A binder at this site on fatty acid-binding protein 5 had to cover exposed leucine, alanine and methionine side chains while accommodating the lysines, arginine and acidic residues among them. The surface ran along helices and neighboring loops, placing nonpolar patches and charges within reach of the same antibody loop.

The target sequence was: MASLKDLEGKWRLMESHGFEEYMKELGVGLALRKMAAMAKPDCIITCDGNNITVKTESTVKTTVFSCNLGEKFDETTADGRKTETVCTFQDGALVQHQQWDGKESTITRKLKDGKMIVECVMNNATCTRVYEKVQ

The starting antibody Fv was: VH: QVQLVQSGAEVKKPGASVKVSCKASGYTSTNAYIHWVRQAPGQGLEWMGYIGVGASDIEYNQKFKDRVTMTRDTSTSTVYMELSSLRSEDTAVYYCARWILPEGGIDYWGQGTLVTVSS VL: DVVMTQSPLSLPVTLGQPASISCRSSQSLDGGLINNFLHWFQQRPGQSPRRLIYKASNRDSGVPDRFSGSGSGTDFTLKISRVEAEDVGVYYCSQDYSDAITFGGGTKVEIK

Co-folded model of the target and the binder:
């Protein structure tokens, strides 16, 4: 059974499916969707007890958030949404739940076969992004 | 030099359809999108939708969703906008316009095509 | 849809004098990457629109330096430092922050 600690490390995007459709459902405009779809980010996850930090780096943009599991926090997303966010660890997955303007989206990160599988969901749009460990 | 050359003016009756063409030249189209914008006489600009480089990269303004179709012929670098079930309020100049990365925003406009809908 | 409100609707100006046009959006046009998704277009009588300013403040190629744009968030301004006869026409602001592009209602600049 994977633990939160198993997600720790530097991860590099290798595959992306449905990302533009997910961003379109979020209301992300054409310019930002195309720029983000071309990016090949690294995701850096660090854990200190219940505190997690998720940093996403690309040649275009770096974003970061830190939070305690189960505690709500204010997040400004890469696309400029201001969300009320809570992260939990459930069934071997880090679950990031975002709420804004009566809408919601969930991002799930879990380990499978040595890879980090990131699933993004809003309404009927789903996205899967596959990361491989760098170090 | 970038050029967007549109088909000529059309006169239509209510209930008919019109298909306007827009031929692009003078640029590499790897990340180019063609938007359609119309302007009724004496009025402002109204966005109708876009068609991108990929075959499935299309979006329509919800106002026109049931009546507009945009298509692309990559062999001739031409895009088409077809508007069906025409009404008198569809009388307008229809522009095609280029949207290109990384700047975003529409940067070049065609010469416009006047479509007149009258009984 | 993001509503774009321009003022004034009509702007008579004396040749050689400055002109200023305001554009306000119903939502912030800042995408979190310091990008302003606000653009300005000029439409001379009988012509297609022409882009003047992109991303609030960047002058397009071939646009005279008497044109300048400023602003962020919801409030934007286009200025012409010294109006010339060729500047007559209608000016539009536009946003492409959202997937549905919207335009302001236009400002008609005339020489009085």
């Amino acid at each position: 059974m994977a633990s939160l600690k198993d997600l720790e490390g530097k991860w590099r995007l290798m595959e992306s499916h449905g990302f533009e459709e997910y961003m379109k459902e979020l209301g992300v405009g054409l310019a930002l969707r195309k720029m983000a779809a071309m990016a090949k980010p690294d995701c850096i996850i660090t854990c200190d007890g219940n505190n997690i930090t998720v940093k996403t780096e690309s040649t275009v943009k770096t974003t970061v958030f830190s939070c305690n599991l189960g505690e709500k926090f204010d997040e400004t997303t890469a696309d400029g949404r201001k969300t009320e966010t809570v992260c939990t660890f459930q069934d071997g997955a880090l679950v990031q739940h975002q709420q804004w303007d009566g809408k919601e989206s969930t991002i799930t990160r879990k380990l499978k076969d040595g890879k980090m599988i990131v699933e993004c969901v809003m309404n009927n749009a789903t996205c899967t992004r596959v990361y491989e460990k760098v170090q | 030099q970038v050029q967007l050359v549109q088909s000529g003016a059309e006169v239509k009756k209510p209930g008919a359809s019109v298909k306007v063409s827009c031929k692009a030249s003078g640029y590499t189209s790897t990340n180019a999108y063609i938007h359609w914008v119309r302007q009724a006489p004496g009025q402002g600009l109204e966005w109708m939708g876009y068609i991108g480089v990929g075959a499935s990269d299309i979006e329509y303004n919800q106002k026109f969703k049931d009546r507009v179709t945009m298509t692309r012929d990559t062999s001739t670098s031409t895009v088409y906008m077809e508007l069906s079930s025409l009404r008198s309020e569809d009388t307008a100049v229809y522009y095609c316009a280029r949207w290109i990365l990384p700047e975003g925003g529409i940067d070049y406009w065609g010469q416009g095509t006047l479509v007149t809908v009258s009984s | 849809d993001v509503v774009m409100t321009q003022s004034p609707l009509s702007l008579p100006v004396t040749l050689g004098q400055p002109a200023s046009i305001s554009c306000r959006s119903s939502q912030s046009l800042d995408g979190g990457l310091i990008n302003n998704f606000l653009h300005w277009f000029q439409q001379r009588p009988g012509q297609s629109p022409r882009r003047l300013i992109y991303k609030a403040s960047n002058r397009d190629s071939g646009v005279p330096d008497r044109f300048s744009g400023s602003g962020s968030g919801t409030d934007f301004t286009l200025k012409i430092s010294r109006v010339e006869a060729e500047d007559v026409g209608v000016y539009y602001c536009s946003q492409d922050y959202s997937d549905a592009i919207t335009f302001g209602g236009g400002t008609k600049v005339e020489i009085k």

All structures and all effects on binding described here came from computational prediction, with no laboratory measurement. Numbering runs sequentially along each chain. Binder residues are labelled heavy or light, and unlabelled residues belong to the target.

At the start, heavy Y33, Y50 and W99 surrounded target L30, and light F37 covered A31 and L32. Salt bridges joined heavy D57 to K34, heavy E59 to K24, and light D99 to R33. Each variant was built on the best design so far, the incumbent, and compared with it.

With light I34L/D96S, the first variant was predicted to outperform the starting design. Light position 34 had no steady contact before or after, while light S96 brushed A31, which the aspartate had not steadily reached. Light L33 also came to rest against V60. Removing a charge near a nonpolar patch may have helped, but neither edit was tested alone. Both were carried forward.

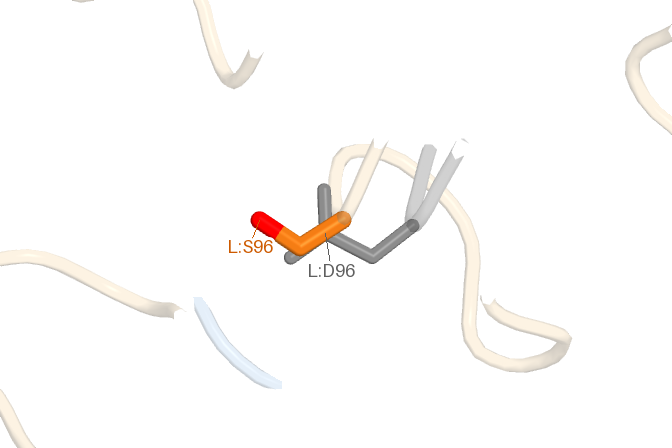
Light D96S, with no target residue close enough to draw; close-ups show the old side chain in gray, the new in orange and target residues in blue. Only one of the repeated predictions is pictured each time, with dashes for its possible hydrogen bonds; some don't hold up in repeat predictions, and the text doesn't count them.

Carrying heavy G104K, the binder was expected to attach less firmly. The glycine had grazed A31, whereas the lysine found no steady partner. The binder shifted, bringing heavy P102 against A31, K34 and M35 and breaking the hydrogen bond from light D99 to the L30 backbone. A long, charged side chain probably fitted poorly here, and the edit was dropped.

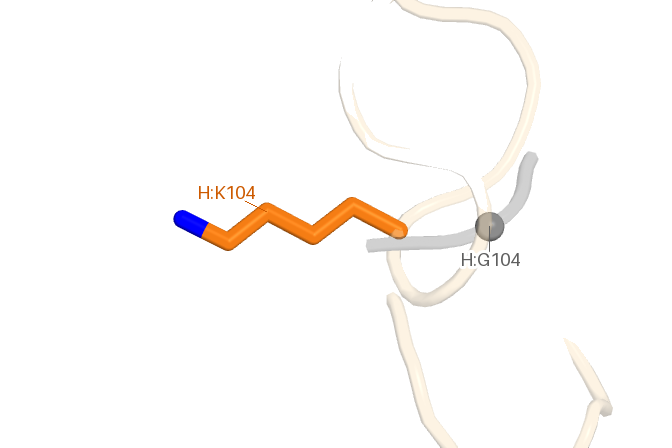
Heavy G104K, with the old binder laid onto the new pose and no target residue close enough to draw.

Light G31Y/L33K/D99S showed a predicted gain in affinity. Where glycine had only skimmed L32, light Y31 lay across L32, V60 and K61, a setting suited to a ring that can cover both nonpolar side chains and a lysine's stem. Light K33 replaced the leucine's packing against V60 with a backbone hydrogen bond. Light S99 gave up the aspartate's bonds to R33 and L30 for a backbone hydrogen bond with G27, and heavy E59 switched its salt bridge from K24 to R33. The three edits entered the incumbent together, their separate shares unknown.

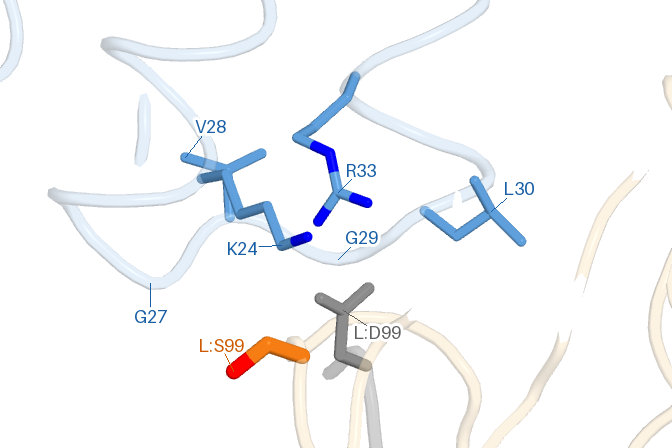
Light D99S beside target K24, G27, V28, G29, L30 and R33.

After light Y97F, the modelled binder held on about as tightly as the incumbent. The phenylalanine kept the L32 contact and the backbone hydrogen bond with G29, and it leaned on D79 where the tyrosine had hydrogen-bonded to that residue's backbone. The hydroxyl therefore seemed dispensable. The incumbent kept its tyrosine.

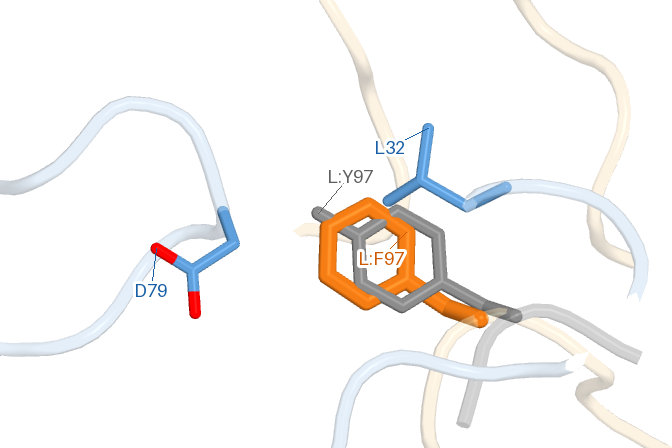
Light Y97F beside target L32 and D79.

When heavy Y33E/light S99L was applied, predicted binding fell sharply. Heavy E33 formed a salt bridge with K34 but abandoned the tyrosine's contact with L30. Light L99 still touched G27, without the backbone hydrogen bond, and heavy L101 left L30 and K34. The new charge pair apparently could not repay these losses, though either edit could have been responsible. Both were discarded.

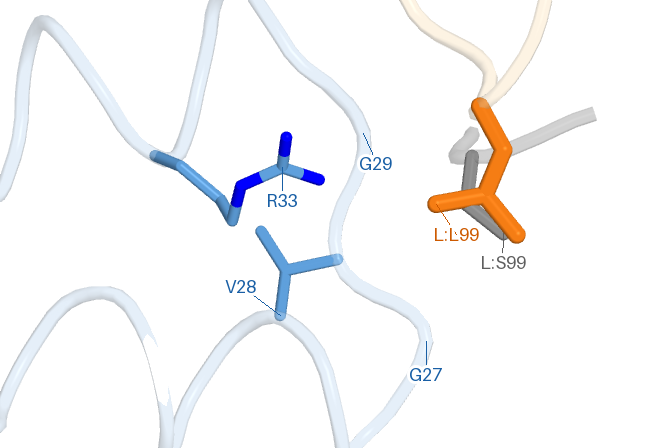
Light S99L beside target G27, V28, G29 and R33.

Versus the incumbent, heavy D57L/light Y31N was computed to bind far worse. Heavy L57 lay against E20 and E21, unpromising neighbors for a leucine, whereas the aspartate had been marginally in touch with K34. Light N31 retained L32 but lost V60 and K61. The binder also moved, and the salt bridge from heavy E59 to R33 broke. The pair was set aside.

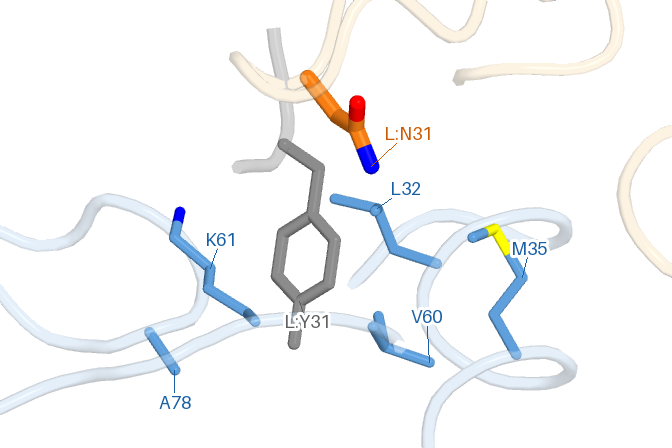
Light Y31N beside target L32, M35, V60, K61 and A78.

Heavy Y50F/light Y31R/light F37L left the incumbent the far better binder in prediction. The original residues had engaged L30 and R33 from the heavy chain, and A31, L32, M35, V60 and K61 from the light. The variant could not be placed on the target with confidence, so no new contacts could explain the result. None of its edits was kept.

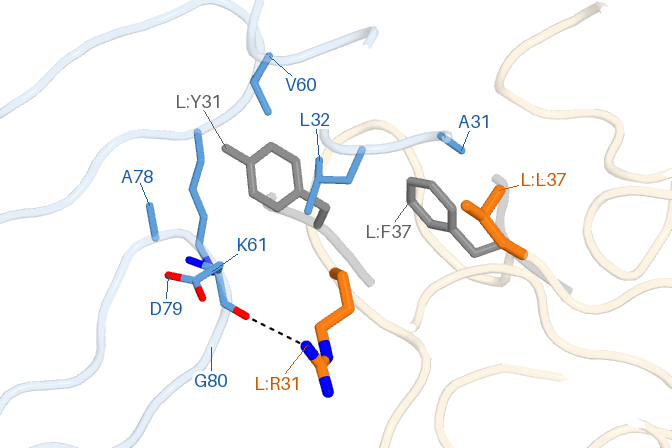
Light Y31R/F37L with target A31, L32, V60, K61, A78, D79 and G80.

With light G32L, the binder was predicted to attach much less firmly. The leucine pressed against V60 and K61, which the glycine had only brushed, but light Y31 lost V60 and heavy L101 lost L30 and K34. The added bulk may have displaced its neighbor, or the loop may have needed glycine's backbone freedom. The glycine stayed.

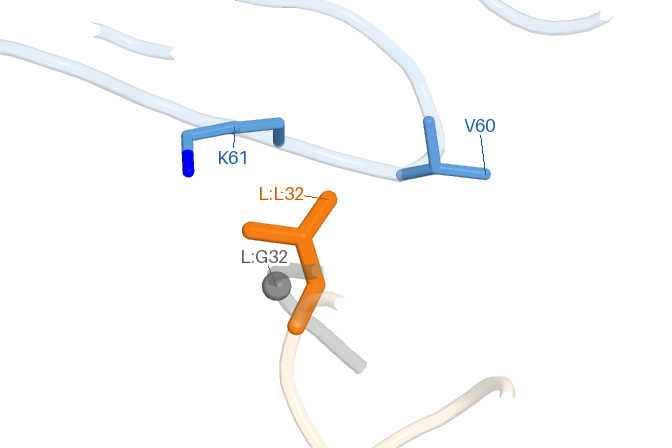
Light G32L beside target V60 and K61.

Heavy Y33I/Y50L showed a large loss of computed affinity. Heavy I33 still met L30, but heavy L50 scarcely reached it and could not reproduce the tyrosine's hydrogen bond to R33. The binder repositioned, and heavy L101 also came off L30. Nonpolar character alone seemed insufficient around this leucine, although the two edits could not be judged separately. Neither was retained.

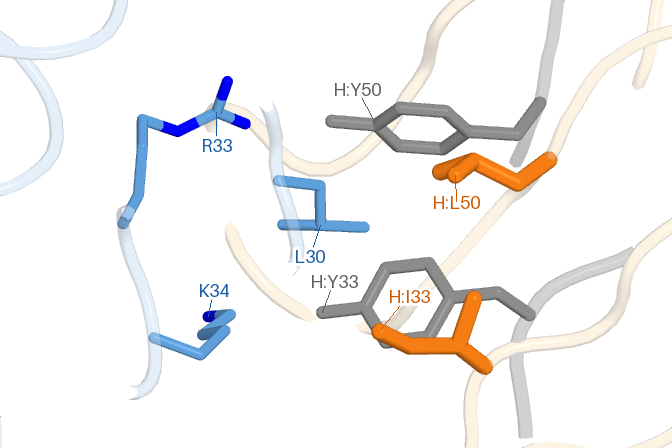
Heavy Y33I/Y50L beside target L30, R33 and K34.

After heavy Y50R/light F37Q/light S98M, the binder was expected to hold on more loosely. Heavy R50 maintained contact with L30 but put a positive charge close to R33. Light Q37 kept only L32 from the phenylalanine's patch of A31, L32 and M35, while light M98 made fuller contact with G27 than serine had. Repulsion and reduced nonpolar cover were both plausible causes, and the incumbent stood.

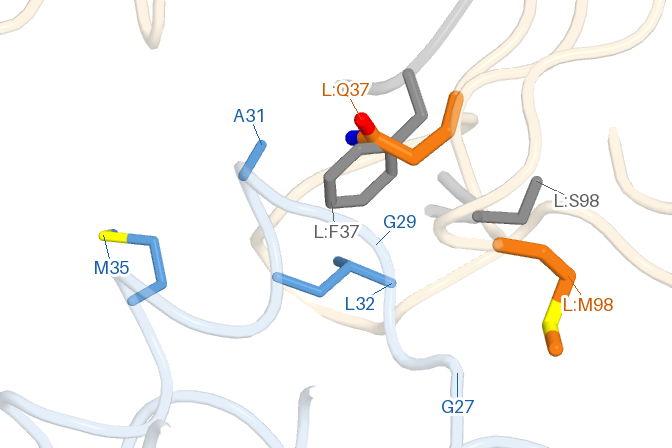
Light F37Q/S98M beside target G27, G29, A31, L32 and M35.

On applying light K33L, predicted binding stayed roughly flat. The backbone hydrogen bond with V60 survived, as suited an interaction that did not use the side chain. Backbone bonds from light Y97 and S99 to G29 and G27 disappeared without evident cost. The lysine remained, though its charge appeared unnecessary.

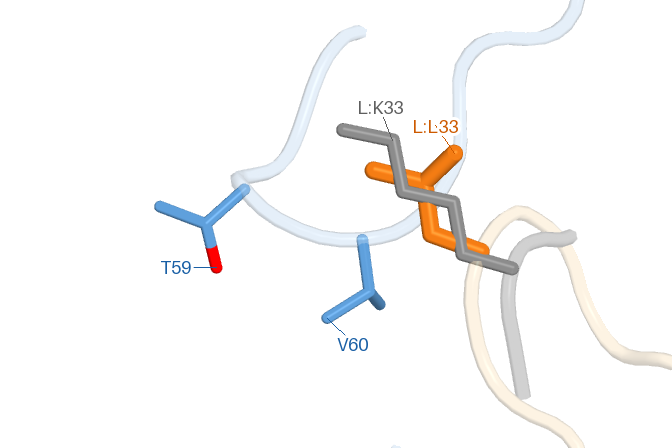
Light K33L beside target T59 and V60.

Light Y31N/S96G was modelled as binding worse than the incumbent. Light N31 touched L32 and K61 and hydrogen-bonded to the latter, but missed V60. Light G96 skimmed A31 much as serine had, and light F37 lost L32. Thinner cover of the nonpolar patch was a likely cause, without either edit being isolated. Both were dropped.

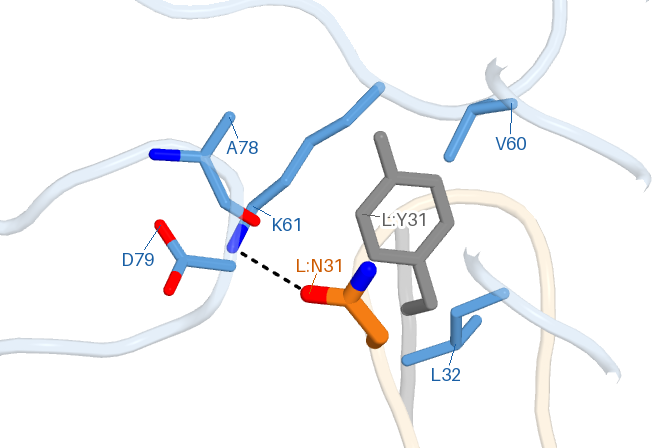
Light Y31N beside target L32, V60, K61, A78 and D79.

With light Y97V, the incumbent was predicted to remain the better binder. Valine preserved the backbone hydrogen bond with G29 but reached neither L32 nor D79. Since phenylalanine had been tolerated, the reach of an aromatic ring was probably what mattered here. The edit was not adopted.

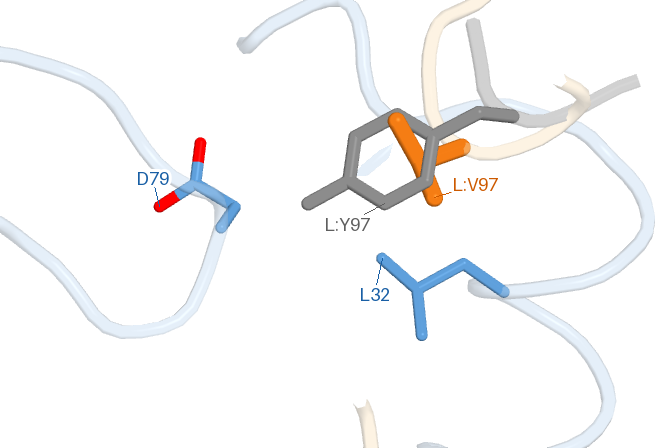
Light Y97V beside target L32 and D79.

Carrying light Y31E, the binder attached less firmly in the model. The glutamate stayed against L32 and formed a salt bridge with K61, but no longer covered V60. This single edit suggested that the tyrosine's broad surface was worth more than a charge pair, consistent with the earlier variants at this position. The tyrosine was retained.

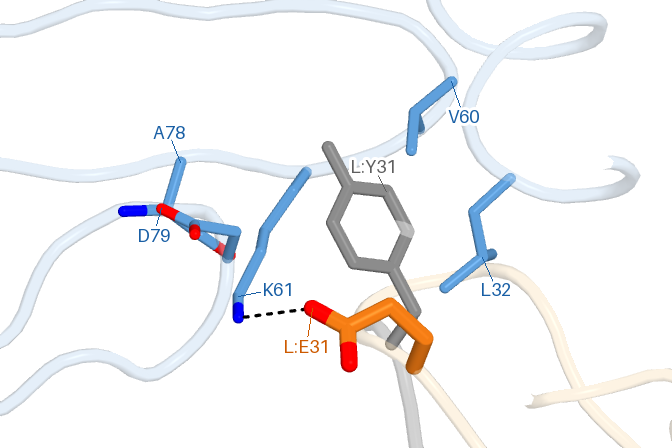
Light Y31E beside target L32, V60, K61, A78 and D79.

Heavy Y50T showed a gain in predicted affinity. The threonine kept the L30 contact and surrendered the tyrosine's hydrogen bond to R33. Heavy S56 now met E21 and made a backbone hydrogen bond to R33, while heavy Y33 settled against K34. A compact side chain may have let this loop sit closer. The phenylalanine, leucine and arginine tried here had all accompanied other edits, so they offered no clean comparison. This variant became the incumbent.

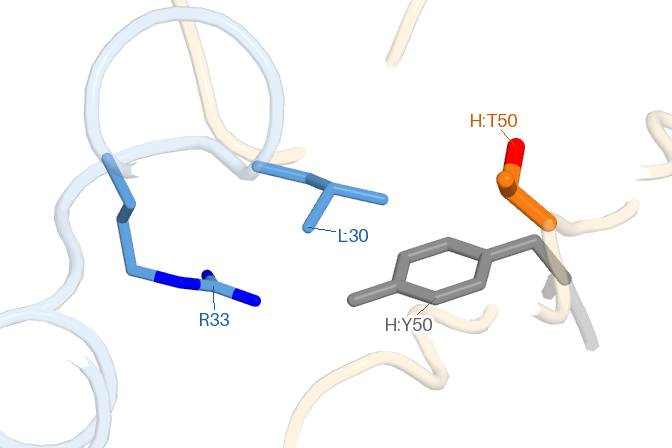
Heavy Y50T beside target L30 and R33.

After heavy P102K/G104A, the computed hold on the target was looser. The proline had nestled against K34, M35 and M38, whereas the lysine made no steady contact. Heavy A104 added only a faint touch on A31, and heavy T50 lost L30. Giving up the proline's nonpolar fit was a plausible cause, though the alanine could also have contributed. Neither edit was kept.

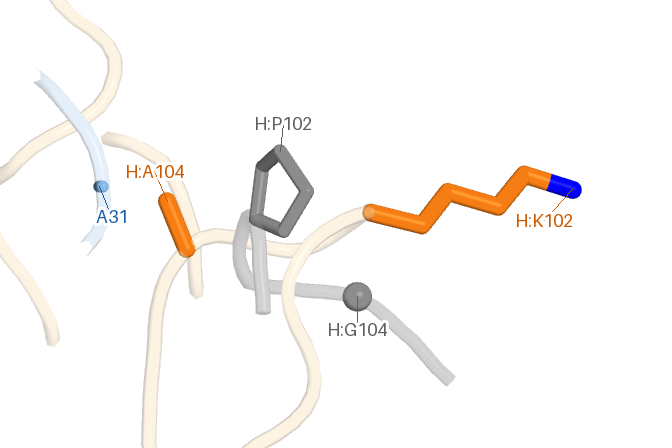
Heavy P102K/G104A near target A31, with the old binder laid onto the new pose.

The best design overall carried heavy Y50T and light G31Y/L33K/I34L/D96S/D99S. It was predicted to bind far better than the start, with a confidently modelled interface.

Its sequence was: VH: QVQLVQSGAEVKKPGASVKVSCKASGYTSTNAYIHWVRQAPGQGLEWMGTIGVGASDIEYNQKFKDRVTMTRDTSTSTVYMELSSLRSEDTAVYYCARWILPEGGIDYWGQGTLVTVSS VL: DVVMTQSPLSLPVTLGQPASISCRSSQSLDYGKLNNFLHWFQQRPGQSPRRLIYKASNRDSGVPDRFSGSGSGTDFTLKISRVEAEDVGVYYCSQSYSSAITFGGGTKVEIK

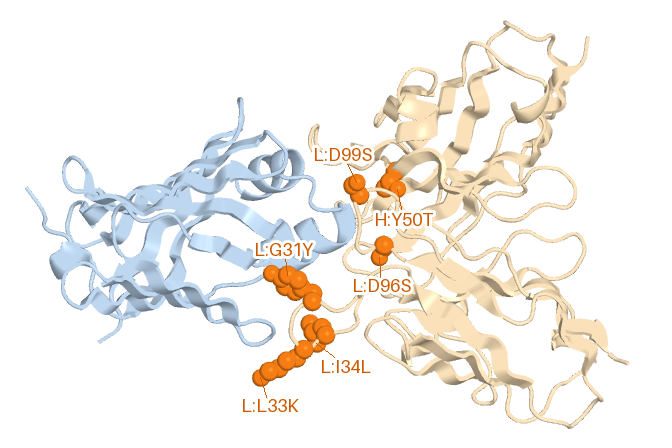
The final complex, with the target in pale blue, the binder in pale orange and side chains that differ from the start as orange spheres.

The predictions favored broad cover of the target's nonpolar residues. On the light chain, that meant tyrosine at position 31 across L32, M35, V60 and K61, and an aromatic ring at position 97 against L32. Light F37 covered A31, L32 and M35, though it was never replaced alone. Light position 33 bonded through its backbone and accepted lysine or leucine.

On the heavy chain, the favored arrangement enclosed L30 with Y33, a compact T50 and the nonpolar L101, and set heavy P102 against K34, M35 and M38. Heavy D57 and E59 supplied acidic partners for K34 and R33. Of these heavy-chain choices, only the threonine was supported by a single edit.

The predictions argued against bulk at light G32, lysine at heavy G104 and, less cleanly, a positive charge next to R33. Variants that traded an aromatic ring's nonpolar contacts for a salt bridge or hydrogen bond were also expected to bind more weakly.